# A nanobody against an HPr family phosphocarrier protein

Target, an HPr family phosphocarrier protein from Gammaproteobacteria: MKMETARVTNPQGLHARSAATIVKLATLFESSIELKNGAKVANAKNIMALLLLEASKGTQLTVCTDGIDEAQALAQMIRLIEDNFGETSTPSP

Starting nanobody (VHH): QLQLVESGGGLVQAGGSMRLSCAASRNIDDYGVGWHRQAPGKQRELVAKIVDDMIFYADSVKGRFTISRDNTKNTVYLQMNSLKVEDTAVYYCAARLYFTQESYWGQGTQVTVSS

Co-folded model of the target and the binder:
């Protein structure tokens, strides 16, 4: 089992599009992957559970991975969160 | 319902190459698709998986196996090079629907690598 935290920095937080991106990345790995927002816990392979985390901009998410590829799963999940779920910043002026 | 049919397995000498195909009965854009294998007396293990543009390989096959996807043919391939006797296993194609995590499995194809 491995664990690390990352802060949500994208303007819309964890919403339908970012949750879908998380699920797709998580589906790559055999390990179990959980995202935690305080007492709220979501299986990263369950899009509805992710939406229920209510992780807005500024939220500190704890990522927990457990399995044969747990290190790669953790690293990639942390990178995704820190890269604003692959979403670009605001549109050009 | 998604159906998966593997093909391309058989007998090959060590050091040889083989290409497996996994044909899906419908569009696979919303699925992660991968190959697993199970050798006699061993647990089934993930060999390679492709999810959109993202690819994973087990350490035991990196540099020797290549997974690829042709969405126009609803087909996923596993190119296996530099085969070793320890690659002998039944190879299964599996697909997982992103939004429900429902899994679909093929019947498997035998790959036998002789020395």
């Amino acid at each position: 089992m491995k664990m690390e935290t990352a802060r949500v920095t994208n303007p819309q937080g964890l919403h339908a599009r970012s949750a879908a991106t998380i699920v797709k990345l998580a589906t790559l790995f055999e390990s179990s992957i959980e995202l935690k927002n305080g007492a709220k816990v979501a299986n990263a392979k369950n899009i509805m559970a992710l939406l229920l985390l209510e992780a807005s901009k500024g939220t500190q998410l704890t990522v927990c991975t457990d399995g044969i590829d747990e290190a790669q799963a953790l690293a990639q999940m942390i990178r995704l969160i820190e890269d604003n779920f692959g979403e670009t910043s605001t549109p050009s002026p | 319902q998604l159906q998966l049919v593997e093909s391309g397995g058989g007998l090959v000498q060590a050091g040889g190459s083989m290409r497996l195909s996994c044909a899906a009965s419908r569009n696979i854009d919303d699925y992660g698709v991968g190959w697993h294998r199970q050798a006699p007396g061993k647990q089934r293990e993930l060999v390679a998986k492709i999810v959109d543009d993202m690819i994973f390989y087990a350490d035991s096959v990196k540099g020797r196996f290549t997974i690829s996807r042709d969405n126009t043919k609803n087909t996923v391939y596993l190119q296996m090079n530099s085969l070793k006797v320890e690659d002998t296993a039944v190879y299964y194609c599996a697909a997982r629907l992103y939004f429900t995590q429902e899994s679909y499995w093929g019947q498997g194809t035998q790959v036998t690598v002789s020395s």

The site centres on the target helix running through Ala20, Lys24, Thr27 and Leu28, with neighbouring residues around it. The binder meets it mainly through CDR2 and CDR3. Numbering is sequential along each chain and follows no antibody scheme.

All structures and binding effects described here are computed, not measured. Each design applies one or two swaps to the incumbent, the best design so far.

## CDR2 and CDR3 along the central helix

Design 1 makes the swap V51Q in CDR2, where the binder's Val51 rests against target Lys24 and Leu28. Computed binding is about level, and the incumbent stays. Gln51 touches only Lys24, while binder Phe56 picks up target Gln72 and binder Tyr98 picks up target Val23, which may offset the lost contact.

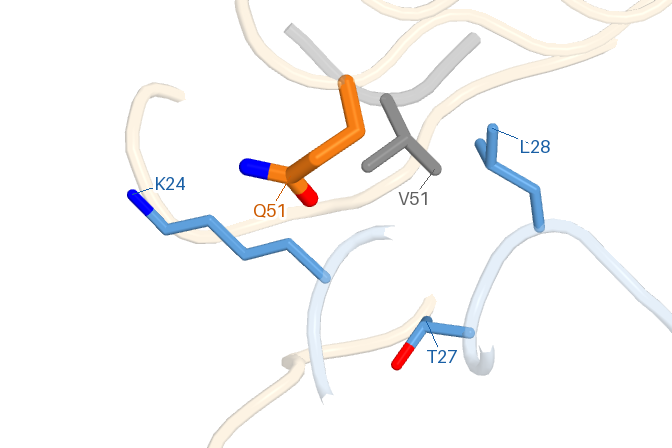
V51Q, with the old side chain gray, the new one orange, and target Lys24, Thr27 and Leu28 blue. Only one of the repeated predictions is pictured each time, with dashes for its possible hydrogen bonds; a bond that most other predictions lack is treated as absent in the text.

Design 2 tries Q101W in CDR3. The binder's Gln101 hydrogen-bonds to target Thr27 and leans on target Lys45. The predicted effect is strongly negative. No reliable bound arrangement emerges, so the cause is uncertain, but a bulky indole plausibly cannot stand in for the slender, hydrogen-bonding amide.

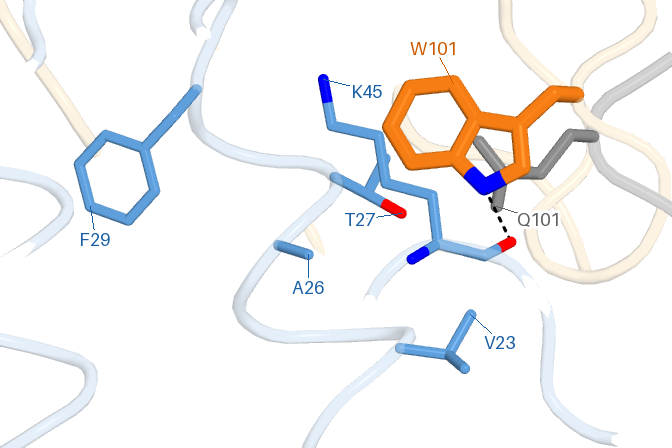
Q101W among target Val23, Ala26, Thr27, Phe29 and Lys45.

In design 3, K49V replaces a CDR2 lysine that hydrogen-bonds to the backbone of target Thr27 and lies along Leu28. Computed binding goes down sharply, and the complex cannot be modelled with confidence. Valine has neither lysine's reach nor its donor group, which probably costs the backbone bond.

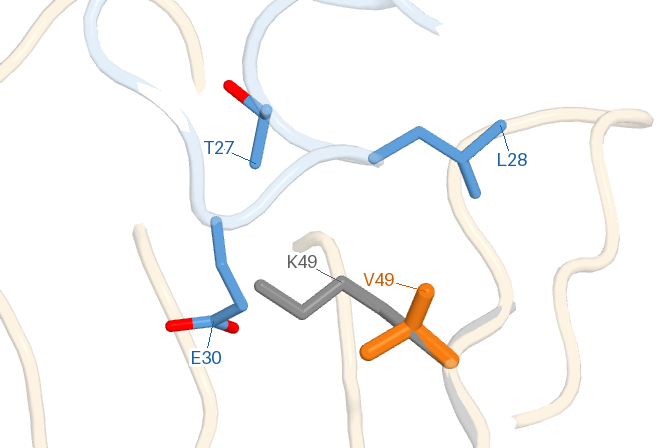
K49V laid onto the earlier design's pose, with target Thr27, Leu28 and Glu30.

Design 4, V51D, changes the binder valine that touches target Lys24 and Leu28. The result is a large predicted loss, with no dependable pose. Since neutral glutamine is tolerated here, the likely problem is a charge held against the nonpolar leucine, despite the lysine nearby.

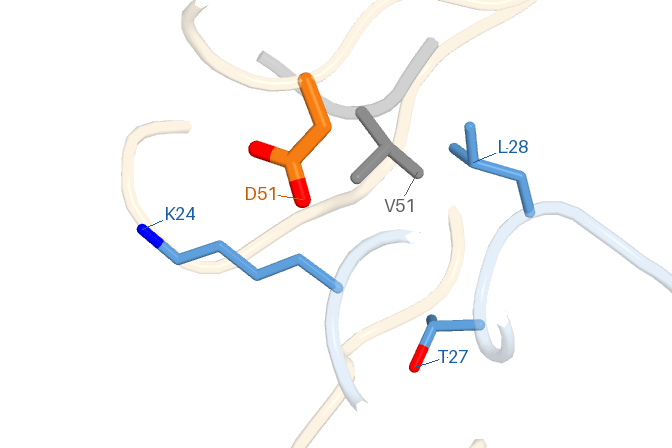
V51D beside target Lys24, Thr27 and Leu28.

## The flanks near target Leu28 and Lys24

Design 5 carries F56H in CDR2, where the binder's Phe56 contacts only target Leu28. It outperforms the start in silico by a wide margin and becomes the incumbent. His56 keeps that contact, adds target Phe29 and Asp69, and hydrogen-bonds to the aspartate. Binder Phe99 also gains target Val23. Imidazole seems to suit this mixed patch, offering a flat face to the hydrophobic residues and a polar edge to the carboxylate.

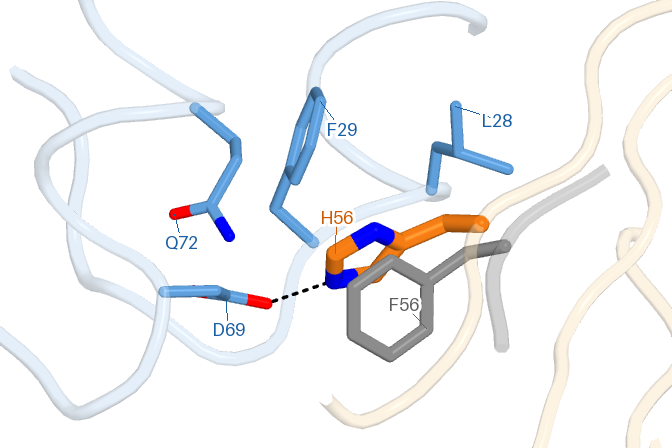
F56H with target Leu28, Phe29, Asp69 and Gln72.

Design 6 adds Y98V, replacing a CDR3 tyrosine that lies on target Lys24 and Thr27. Computed binding goes up, so the incumbent now carries F56H and Y98V. Val98 sits against target Val23 and Lys24. Binder Val51, Asp52 and His56 gain close contact with target Thr27, Lys24 and Gln72 respectively, while His56 eases off target Asp69 but keeps the hydrogen bond. The smaller side chain may let the loops settle more snugly on the helix.

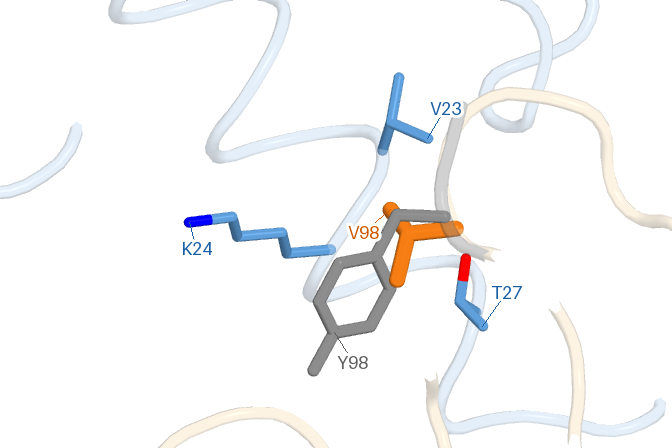
Y98V beside target Val23, Lys24 and Thr27.

Design 7 is H56Y. The incumbent's His56 touches target Leu28, Phe29 and Gln72 and hydrogen-bonds to Asp69 and Gln72. The predicted effect is negative, and histidine stays. Tyr56 contacts all four residues but makes neither hydrogen bond, suggesting that covering this patch is worth less than pairing with its polar groups.

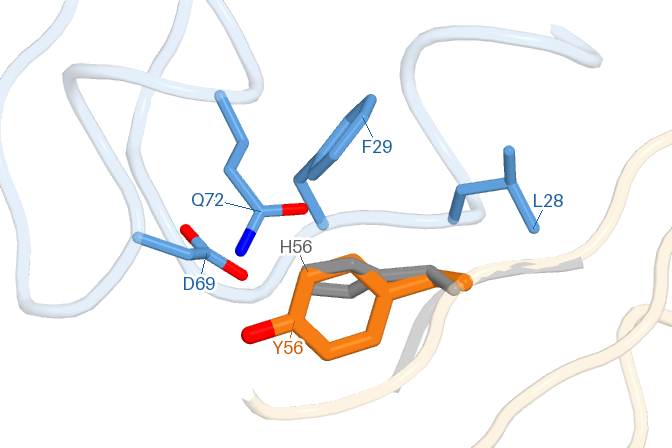
H56Y with target Leu28, Phe29, Asp69 and Gln72.

Design 8 pairs I55F with R96Y. Binder Ile55 only grazes target Leu28, and binder Arg96 rests on target Thr27. The pair is predicted to be tolerated, without displacing the incumbent. Phe55 remains peripheral, Tyr96 finds no stable partner, and binder His56 loosens against target Gln72. New contacts from binder Val98 and Phe99 to target Thr27 and Lys24 may compensate.

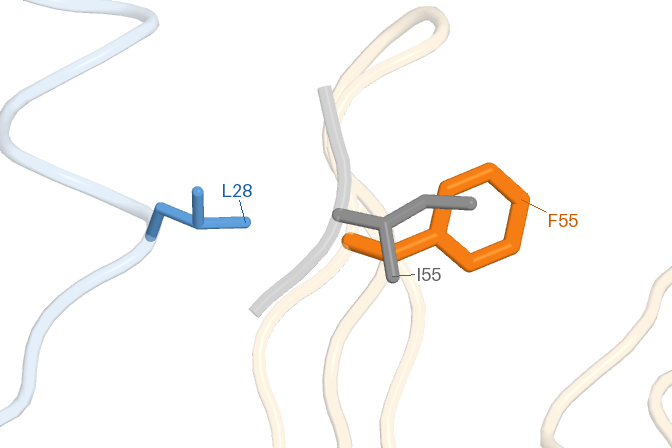
I55F near target Leu28.

## Around target Lys24 and Thr27

Design 9, D52Q, alters the CDR2 aspartate that lies against target Lys24 and forms a salt bridge with it. The swap is predicted to be severely damaging, and no convincing complex results. Losing the charge is a plausible cause, though the longer side chain may also fit poorly.

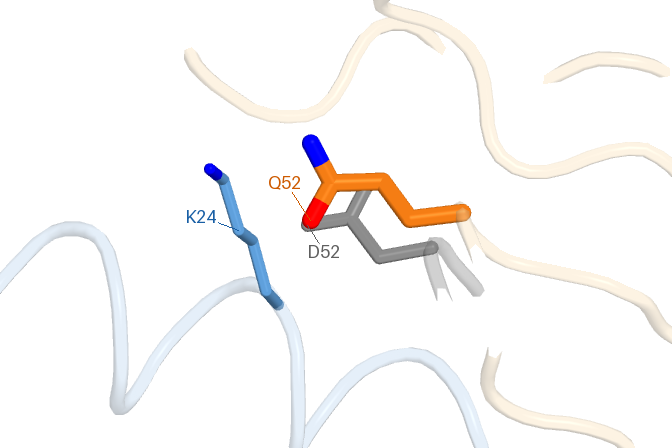
D52Q beside target Lys24.

Design 10 combines K49E and V51L. In the incumbent, Lys49 bonds to the backbone of target Thr27, touches Leu28 and forms a salt bridge with Glu30, while Val51 meets target Lys24, Thr27 and Leu28. The design underperforms badly in silico. Glu49 retains only Leu28, Leu51 loses that residue, and binder Arg96 gains bonds to the target backbone but sits near the like-charged target Lys45. An acid facing Glu30 is a reasonable suspect, but neither swap is tested alone.

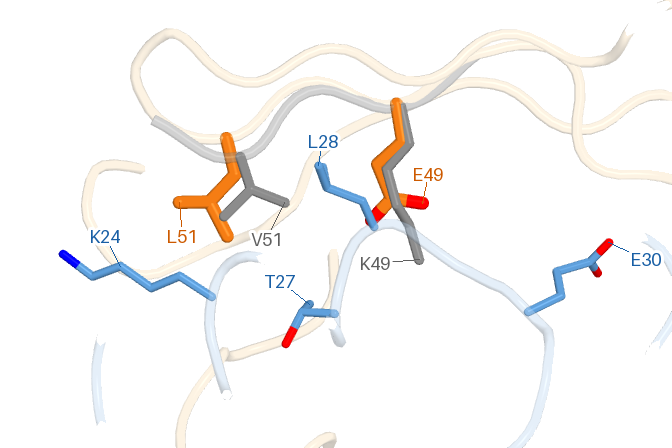
K49E and V51L with target Lys24, Thr27, Leu28 and Glu30.

Design 11 introduces G32L in CDR1, where the binder's Gly32 scarcely reaches target Thr27. Computed binding goes down steeply. Leu32 does contact Thr27, and binder Asp30 gains a salt bridge to target Lys24. However, binder Lys49 shifts its backbone bond from target Thr27 to Leu28, and binder Val51 and Leu46 lose target Thr27 and Glu30 respectively. The leucine appears to wedge the interface out of register.

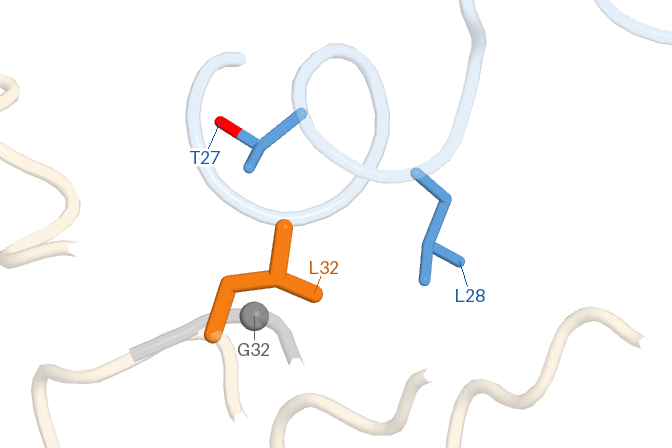
G32L beside target Thr27 and Leu28.

Design 12 makes I55L and V98I, at one binder position skirting target Leu28 and another touching target Val23 and Lys24. The predicted effect is neutral, and neither swap is kept. Both new residues reproduce the old contacts, as expected of conservative changes, although binder His56 sits less closely on target Gln72.

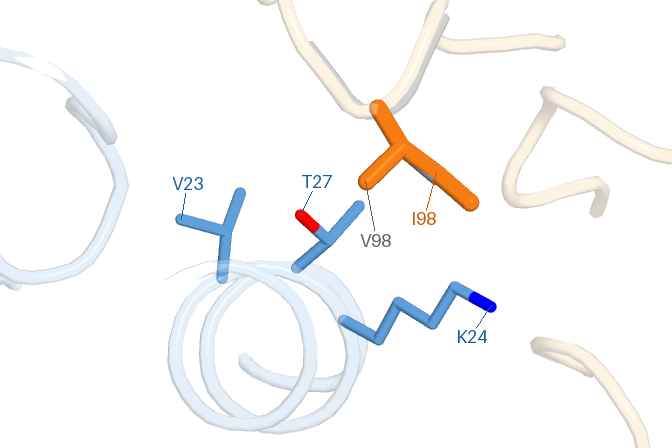
V98I with target Val23, Lys24 and Thr27.

In design 13, V51Y and V98Y replace two binder valines, the first on target Lys24, Thr27 and Leu28, the second on Val23 and Lys24. Computed binding hardly moves, and the valines stay. Tyr51 keeps only Lys24, Tyr98 adds target Ala20, and binder His56 regains close contact with target Asp69. Binder Asp52 loses its salt bridge, so that bond is not indispensable in every setting, nor is tyrosine at 98 always costly. The contacts do not readily explain the even result.

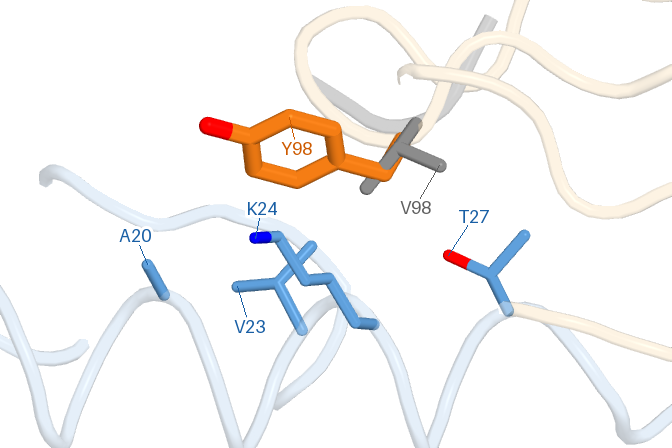
V98Y among target Ala20, Val23, Lys24 and Thr27.

## The rim around target Leu28 and Thr27

Design 14 joins H56Y to R96T. Binder His56 hydrogen-bonds to target Asp69 and Gln72, and binder Arg96 touches target Thr27. There is no clear predicted gain or loss, so the incumbent stands. Tyr56 again lacks both bonds, Thr96 keeps Thr27, and the backbone of binder Tyr57 bonds to Gln72, while binder Lys49 loses its bridge to target Glu30. Because H56Y alone is a predicted loss, R96T seems to compensate.

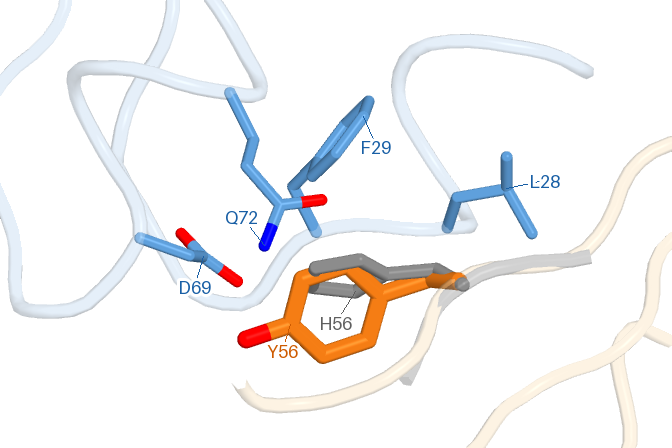
H56Y amid target Leu28, Phe29, Asp69 and Gln72.

Design 15 tests M54W on the CDR2 methionine spanning target Lys24, Leu25 and Leu28. It roughly matches the incumbent in silico and is not retained. Trp54 covers the same residues, suggesting that there is room for a larger hydrophobic group but little reward.

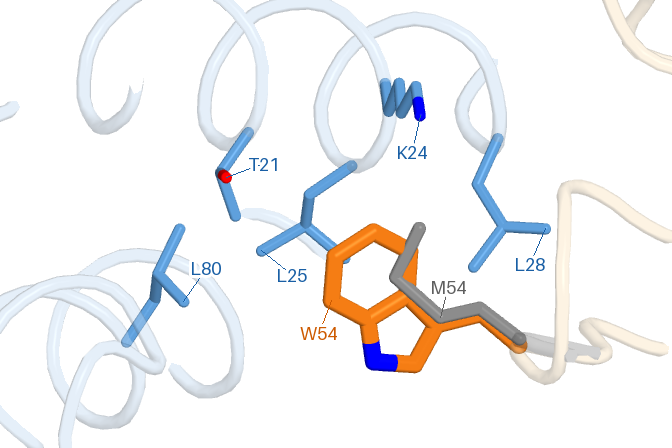
M54W with target Thr21, Lys24, Leu25, Leu28 and Leu80.

Design 16 applies I55V and Y57N to binder residues that just brush target Leu28 and Gln72 respectively. Computed binding is essentially unchanged, as is the incumbent. Binder His56 gains contact with target Asp69, but both new side chains remain marginal, which probably explains their small influence.

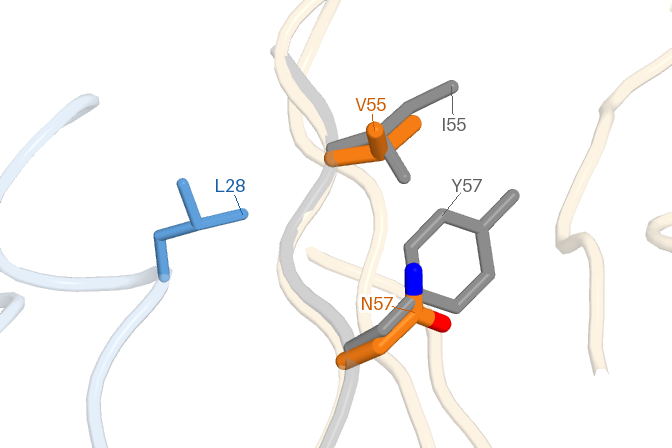
I55V and Y57N, shown with target Leu28.

Design 17, H56I, replaces the binder histidine that lies on target Leu28 and Phe29 and bonds to Asp69 and Gln72. The outcome is a predicted loss. Ile56 holds the hydrophobic pair and loses both polar partners, supporting the inference that histidine serves both halves of the patch.

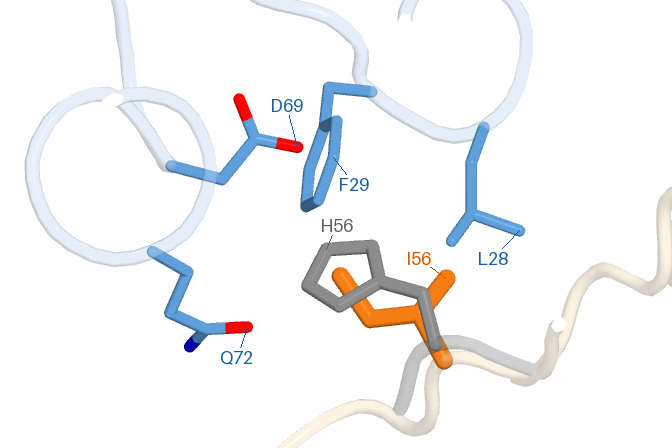
H56I with target Leu28, Phe29, Asp69 and Gln72.

Design 18 combines G32A and R96T. Binder Gly32 hardly meets target Thr27, whereas binder Arg96 rests on it. The pair is predicted to be advantageous, and both swaps enter the incumbent. Ala32 and Thr96 each contact Thr27, binder His56 closes on target Asp69, and the backbone of binder Tyr57 bonds to target Gln72. In exchange, binder Lys49 loses its bridge to target Glu30, and binder Val51 and Met54 give up target Thr27 and Leu28 respectively. A methyl may fit where leucine crowds, and threonine removes a positive charge near target Lys45, but the credit cannot be divided.

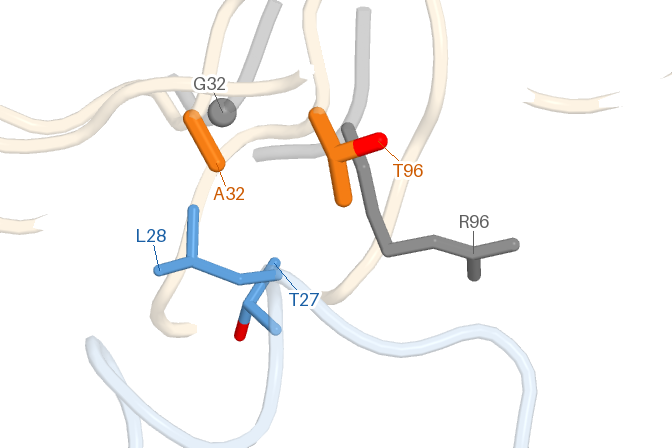
G32A and R96T beside target Thr27 and Leu28.

## The whole interface

Design 18 is the overall best. With G32A, F56H, R96T and Y98V, it far outperforms the start in silico, and its interface is modelled with confidence.

Final nanobody: QLQLVESGGGLVQAGGSMRLSCAASRNIDDYAVGWHRQAPGKQRELVAKIVDDMIHYADSVKGRFTISRDNTKNTVYLQMNSLKVEDTAVYYCAATLVFTQESYWGQGTQVTVSS

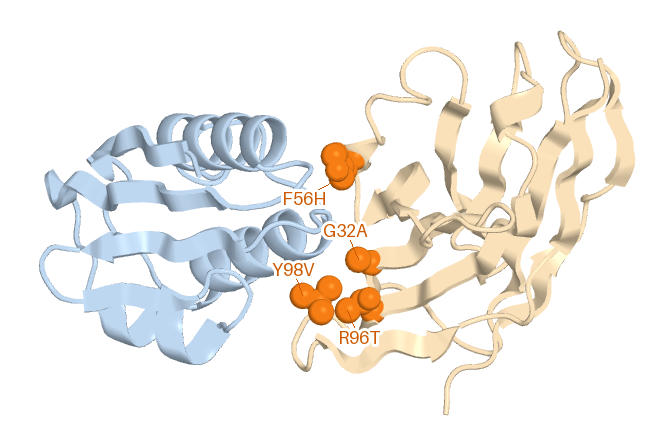
The final complex, with the target pale blue, the binder pale orange and side chains that differ from the start as orange spheres.

The predictions favor a binder that covers target Lys24, Thr27 and Leu28 and places polar groups precisely around them. The clearest preference is histidine at binder position 56, lying on target Leu28 and Phe29 while bonding to Asp69 and Gln72. They also favor keeping binder Lys49 as a long donor to the backbone of target Thr27, Gln101 as another hydrogen-bond partner for that threonine, and Asp52 as a short acid beside target Lys24.

Between these anchors, the models favor compact binder residues: valine or isoleucine at 98, and Ala32 together with Thr96. Position 51 accepts several uncharged side chains, 54 accepts methionine or tryptophan, and the side chains at 55 and 57 appear to matter little. The binder changes to avoid, on these predictions, are leucine at 32, valine at 49, aspartate at 51, glutamine at 52, tryptophan at 101, Glu49 combined with Leu51, and a purely hydrophobic residue at 56.